# Mutating a nanobody against a Brucella DUF2513 protein

The target is a DUF2513 domain-containing protein from Brucella.

Target sequence: MKLEIDLMRDLLLHIEESASDPISSLTDIVIPSWSKEQIDYHVLQAQEAGFLQAHIDTMPMPEDPMRIEVHYEVMRLTFAGHEFLSAIRQPKHWKVIKSGAKGLGLASLSAIGSFAQAYAKSQIEKHFGVQI

Starting nanobody, numbered sequentially along the chain: EVQLVESGGGLVQAGGSLRLFCAASGFTFSSYLMAWLRQAPGKRREWVALIFQSGSTSYADSVKDRFTISRDNAKNTVSLQMNSLKPEDTAIYFCARLVDLEVDLWGQGTQVTVSS

All structures and outcomes here are computational predictions, untested by experiment.

## 1. S31A+F52Y

S31A+F52Y is predicted to destabilize the complex severely, so the starting nanobody remains the parent sequence. In the parent, S31 in CDR1 has no steady target contact, while F52 in CDR2 lies against target E83, Q117, A120 and K121. The mutant cannot be placed reliably on the target. Tyrosine's extra hydroxyl may fit poorly there, but the two mutations cannot be judged separately.

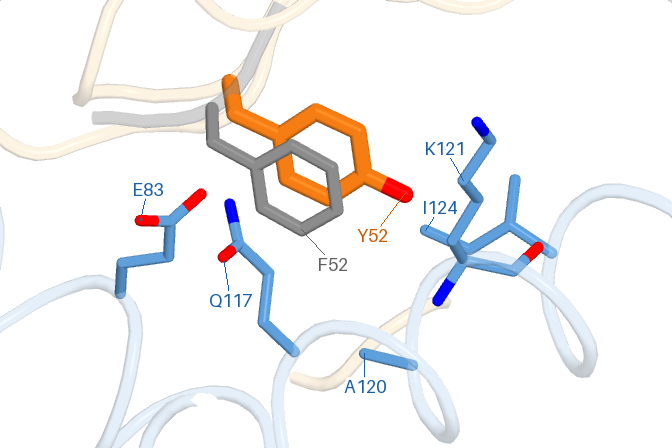
F52Y, with the old side chain in gray, the new one in orange and target E83, Q117, A120, K121 and I124 in blue. Here and below, any dashes link polar atoms that lie close in one sampled model; the text counts only contacts that most of the models share.

## 2. V99E

V99E outperforms the parent sequence in silico and is carried forward. Neither valine nor glutamate at this CDR3 position touches the target consistently in this comparison, so the contacts do not explain the gain.

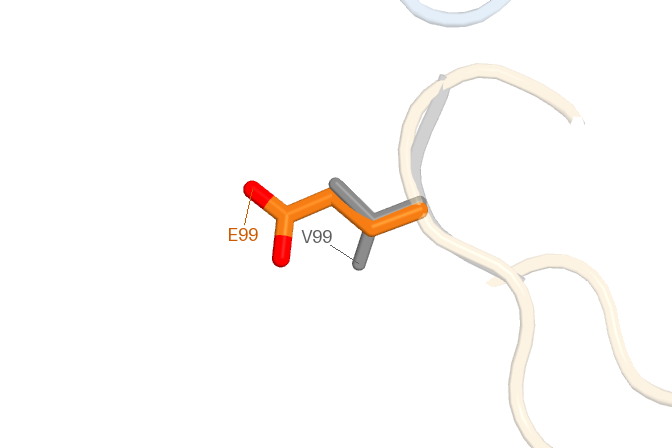
V99E, with no target residue near enough to be drawn.

## 3. L98F

L98F is predicted to stabilize the complex and joins the parent sequence. Leucine at this CDR3 position touches target I124, whereas phenylalanine reaches both I124 and F128. The nanobody's framework residue W47 also gains a backbone-to-backbone hydrogen bond with target F128. The larger ring probably covers this hydrophobic face of the helix more fully.

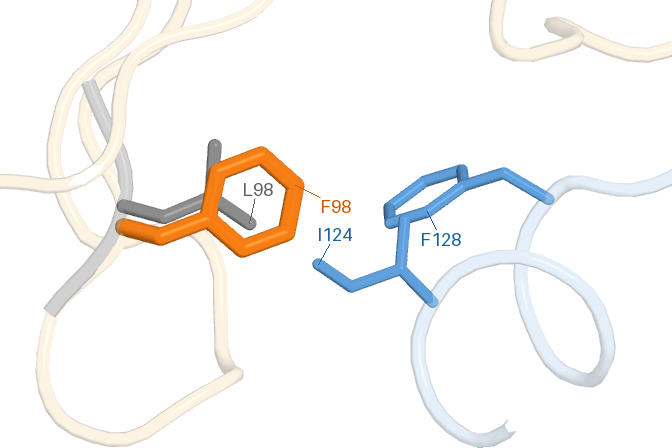
L98F beside target I124 and F128.

## 4. F52L

With F52L, the design underperforms badly in silico, and F52 stays. The parent's CDR2 ring rests against target E83, Q117 and A120, but with leucine no dependable binding arrangement emerges. Hydrophobicity alone seems insufficient. A need for a flat, nonpolar ring would fit both this result and the earlier design containing tyrosine.

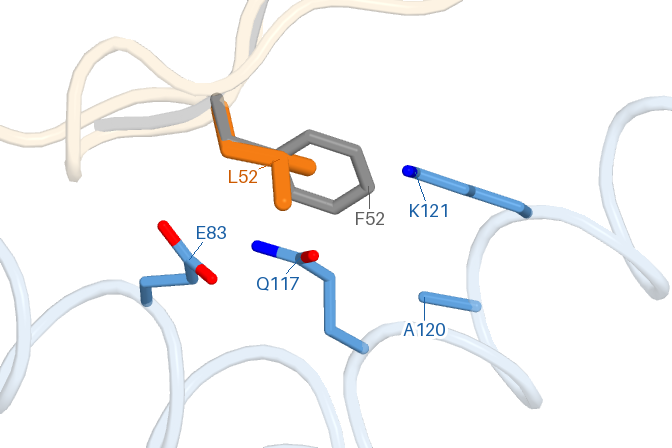
F52L laid onto the parent's pose, near target E83, Q117, A120 and K121.

## 5. S54G

S54G is predicted to destabilize the complex and is dropped. In CDR2, S54 touches target A80 and hydrogen-bonds to target E83 through both backbone and side chain. Glycine keeps only the backbone bond. Losing a hydroxyl that suits the carboxylate is the likely cost, perhaps along with added loop flexibility.

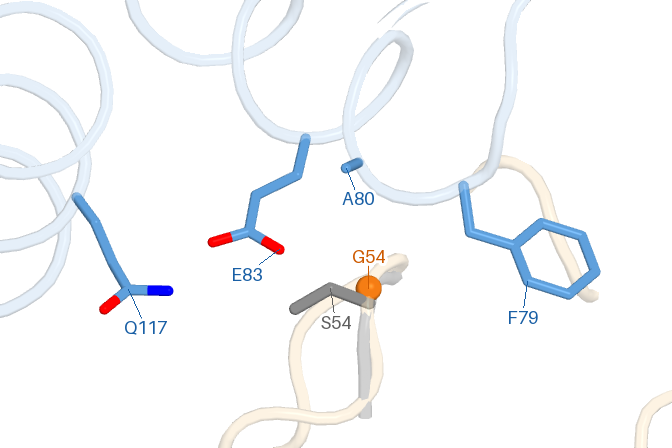
S54G among target F79, A80, E83 and Q117.

## 6. V103A

V103A performs on a par with the parent sequence in silico and is not adopted. Both side chains at this CDR3 position touch target F128, which suggests that valine's extra bulk adds little.

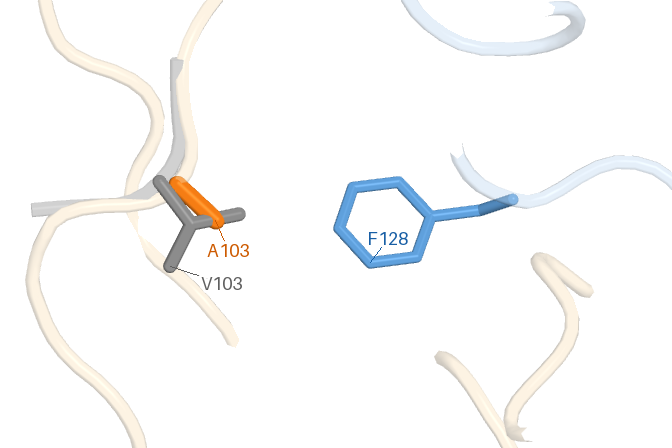
V103A next to target F128.

## 7. S30T

S30T leaves predicted stability essentially unchanged, so the parent keeps serine. Either residue at this CDR1 position meets target F79. The neighboring nanobody residue S31 loses its contact with target H82, at no evident net cost.

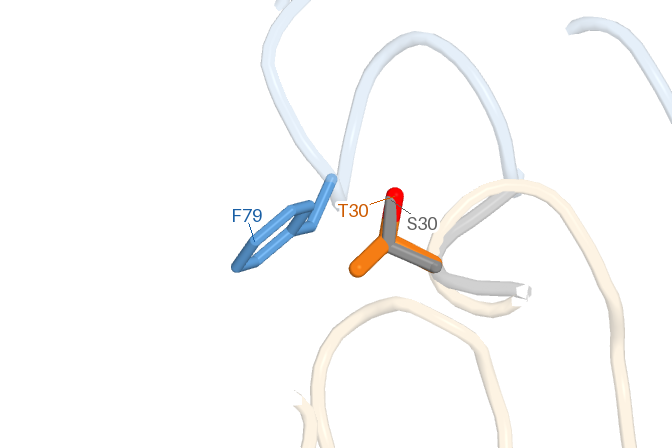
S30T next to target F79.

## 8. S31T

The S31T design outperforms its parent in silico and replaces it. Threonine, like serine, sits against target H82 from CDR1, while the nanobody's framework residue R44 gains a hydrogen bond to target Q131. The added methyl group may improve the fit or steady the loop, though its link to the framework contact is unclear.

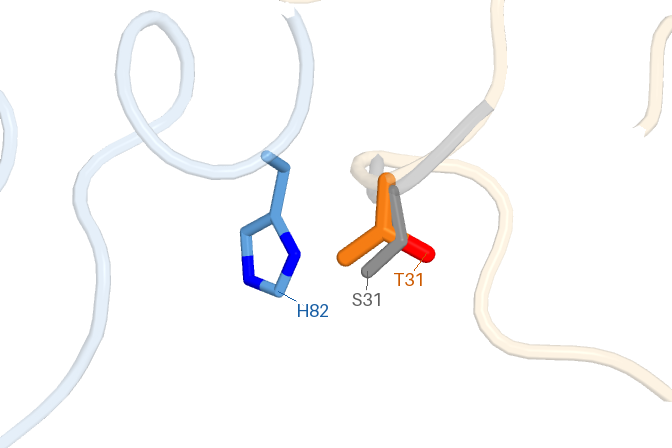
S31T beside target H82.

## 9. F98Y+D100N

F98Y+D100N underperforms in silico, and neither CDR3 mutation is kept. Tyrosine retains the contact with target I124 but loses F128. Asparagine still lies against target R89 and Q90, but a hydrogen bond replaces aspartate's salt bridge to R89. The bond from nanobody R44 to target Q131 also disappears. Reduced hydrophobic contact, the lost charge pair or both could be responsible.

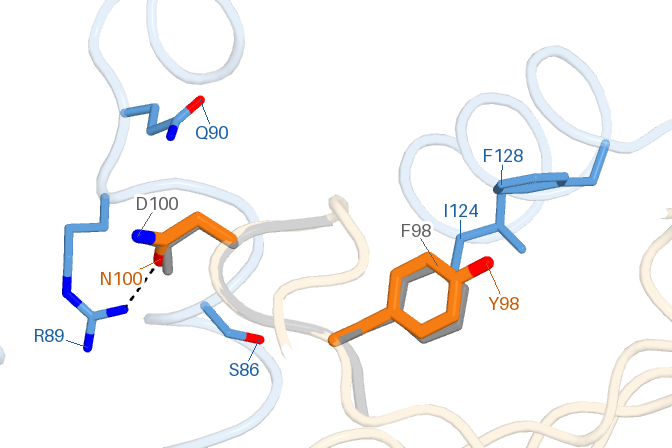
F98Y+D100N with target S86, R89, Q90, I124 and F128.

## 10. S30P+S58P

Together, S30P+S58P are predicted to stabilize the complex, and both enter the parent sequence. P30 in CDR1 preserves the contact with target F79. P58 in CDR2 still leans on target K121 but gives up serine's hydrogen bond to it. Nanobody R44 also loses its hydrogen bond to target Q131, and nanobody Q53 its contact with target H82.

These losses do not explain an improvement. Proline restricts the backbone and might hold a loop in a suitable shape, but neither mutation can be credited alone.

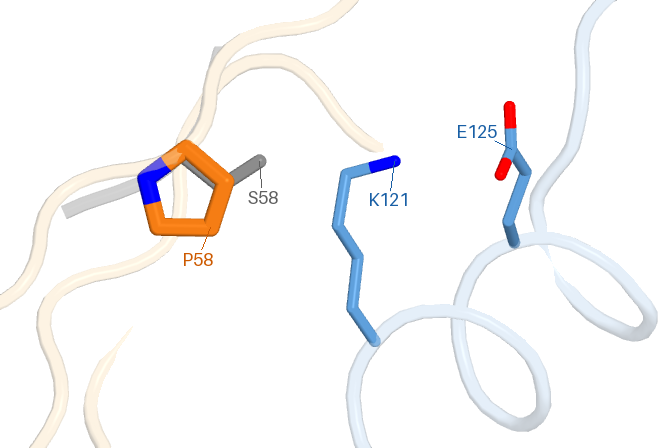
S58P near target K121 and E125.

## 11. P30Y

P30Y roughly matches the parent sequence in silico, so proline stays. Tyrosine also touches target F79, and nanobody Q53 regains its contact with target H82. Serine, threonine, proline and tyrosine all reach F79, so this CDR1 position appears tolerant of size and shape.

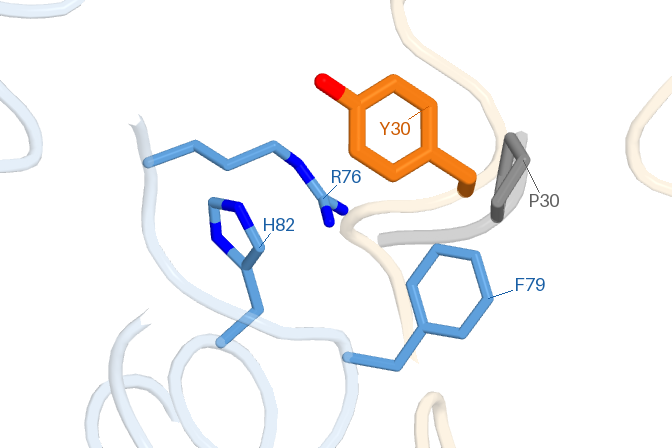
P30Y with target R76, F79 and H82.

## 12. F98D

F98D is predicted to destabilize the complex greatly and is discarded. The parent's CDR3 phenylalanine covers target I124 and F128, whereas the mutant has no trustworthy placement. Aspartate removes the ring and would put a charge against nonpolar side chains, which probably cannot compensate it for the water it must shed.

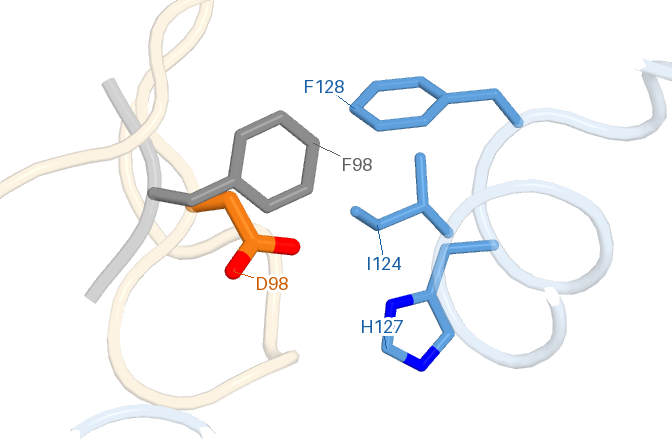
F98D near target I124, H127 and F128.

## 13. F98Y

On its own, F98Y underperforms in silico, and the parent keeps F98. Tyrosine again touches target I124 but not F128, and the parent's salt bridge from nanobody E99 to target R89 is lost. The mutation is therefore unfavorable even without D100N. With phenylalanine ahead of leucine, tyrosine and aspartate, this site seems to prefer a large, wholly nonpolar side chain.

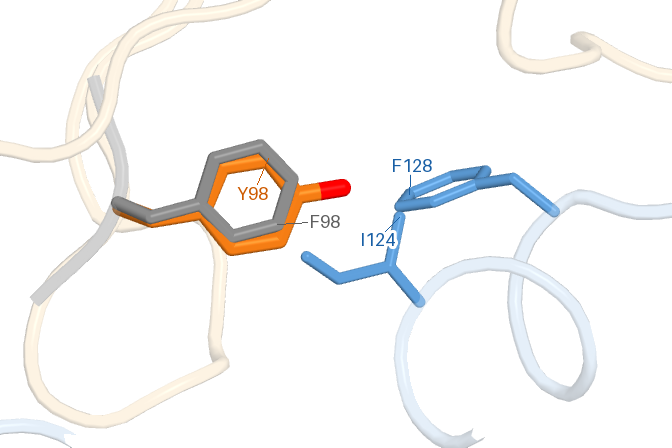
F98Y beside target I124 and F128.

## 14. S56D+L101I

S56D+L101I underperforms by a wide margin in silico and is not kept. In the parent, S56 in CDR2 hydrogen-bonds to target Q117, and L101 in CDR3 nestles among target A87, H93, Y119, A120 and Q123. The mutant's position on the target is uncertain. Isoleucine branches closer to the backbone and may fit that pocket poorly, but the new charge at nanobody position 56 could also be to blame.

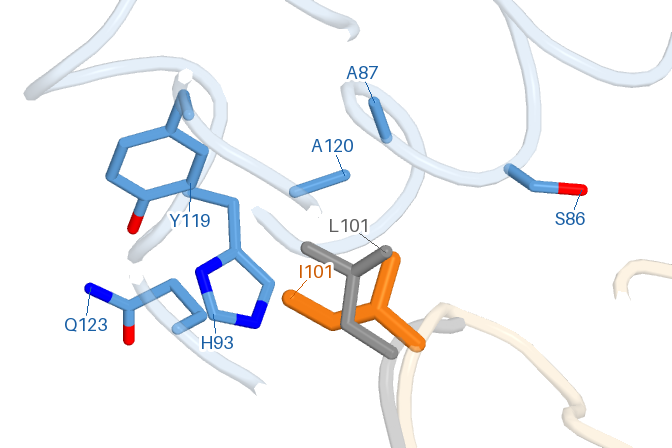
L101I laid onto the parent's pose, among target S86, A87, H93, Y119, A120 and Q123.

## 15. T31W+L101G

For T31W+L101G, the prediction is a strongly destabilized complex, and the parent sequence stands. Nanobody T31 normally touches target H82, while L101 fills the pocket between target helices; the mutant finds no convincing placement. Glycine would leave that pocket empty, and tryptophan could crowd H82. Both designs that alter L101 fare very poorly, but neither isolates its role.

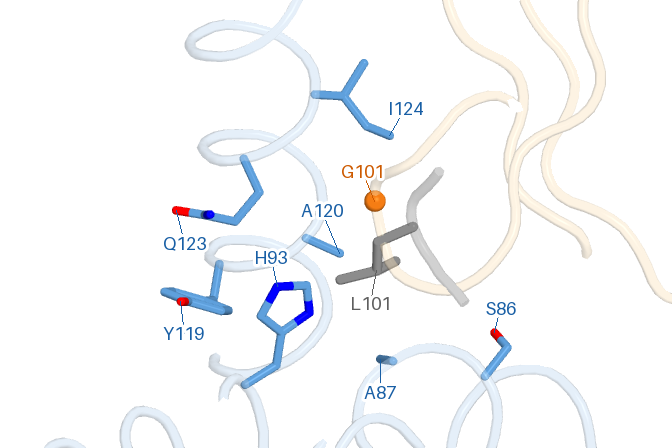
L101G among target S86, A87, H93, Y119, A120, Q123 and I124.

## 16. V103I

V103I is predicted to destabilize the complex, so valine is retained. Isoleucine still meets target F128, but the salt bridge from nanobody E99 to target R89 disappears. Since alanine is tolerated here, extra bulk may be the problem, perhaps by nudging CDR3 out of position.

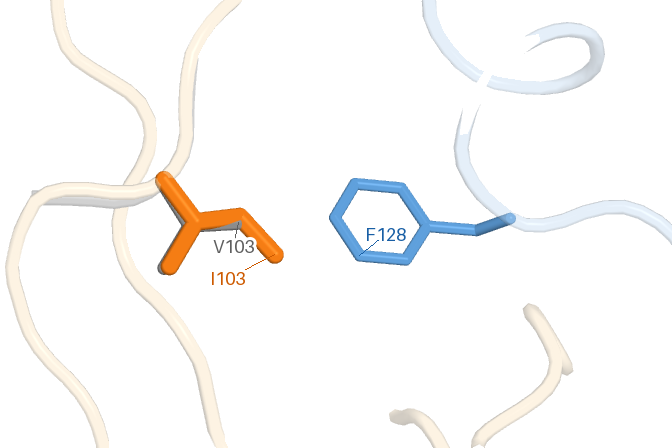
V103I next to target F128.

## 17. Q53S

Q53S underperforms severely in silico and is left out. From CDR2, glutamine lies along target F79 and E83 and hydrogen-bonds to target S86. With serine, the nanobody has no well-defined position on the target. Serine is also polar, but is probably too short to span the same contacts.

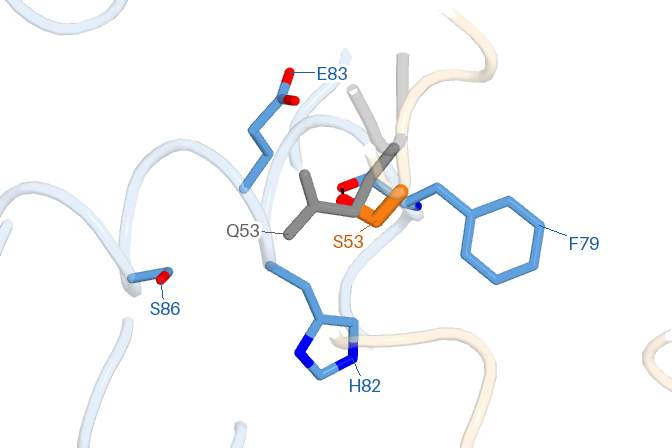
Q53S with target F79, H82, E83 and S86.

## The final design

The best design is design 10, which carries S30P+S31T+S58P+L98F+V99E and far outperforms the starting nanobody in silico. Its interface is predicted with confidence.

Final sequence: EVQLVESGGGLVQAGGSLRLFCAASGFTFPTYLMAWLRQAPGKRREWVALIFQSGSTPYADSVKDRFTISRDNAKNTVSLQMNSLKPEDTAIYFCARFEDLEVDLWGQGTQVTVSS

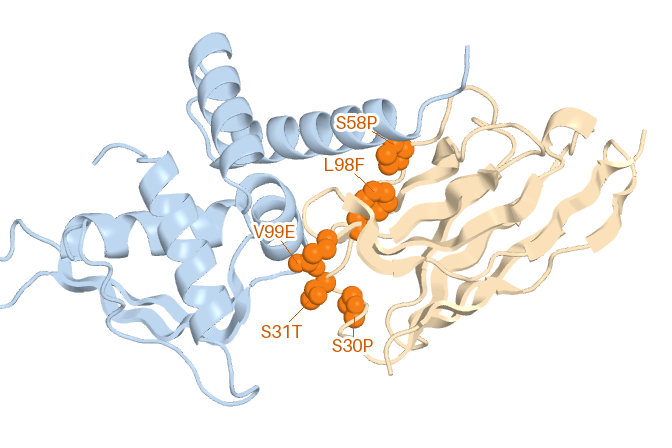
The final complex, with the target in pale blue, the nanobody in pale orange and side chains that differ from the start as orange spheres.

## What this target wants from a binder

The predictions favor nonpolar cover for target I124 and F128. Phenylalanine is the best residue tried at nanobody position 98, and it shares this surface with nanobody L37, W47, L50, V103 and W106. Nanobody L101 occupies the nearby pocket and looks worth preserving, although the evidence comes from paired mutations.

In CDR2, the predictions favor a phenyl ring at 52, glutamine's long polar side chain at 53 and a serine hydroxyl at 54, all gathered around target E83. In CDR3, acidic side chains complement the target's basic ones: E99 and D100 pair with target R89, and E102 with target K92. Threonine is preferred to serine at nanobody position 31. The prolines at 30 and 58 help as a pair, though position 30 accepts varied residues.

The changes to avoid in the nanobody, as modelled, are polarity or charge at 98, smaller side chains at 52, 53 or 54, and added bulk at 103.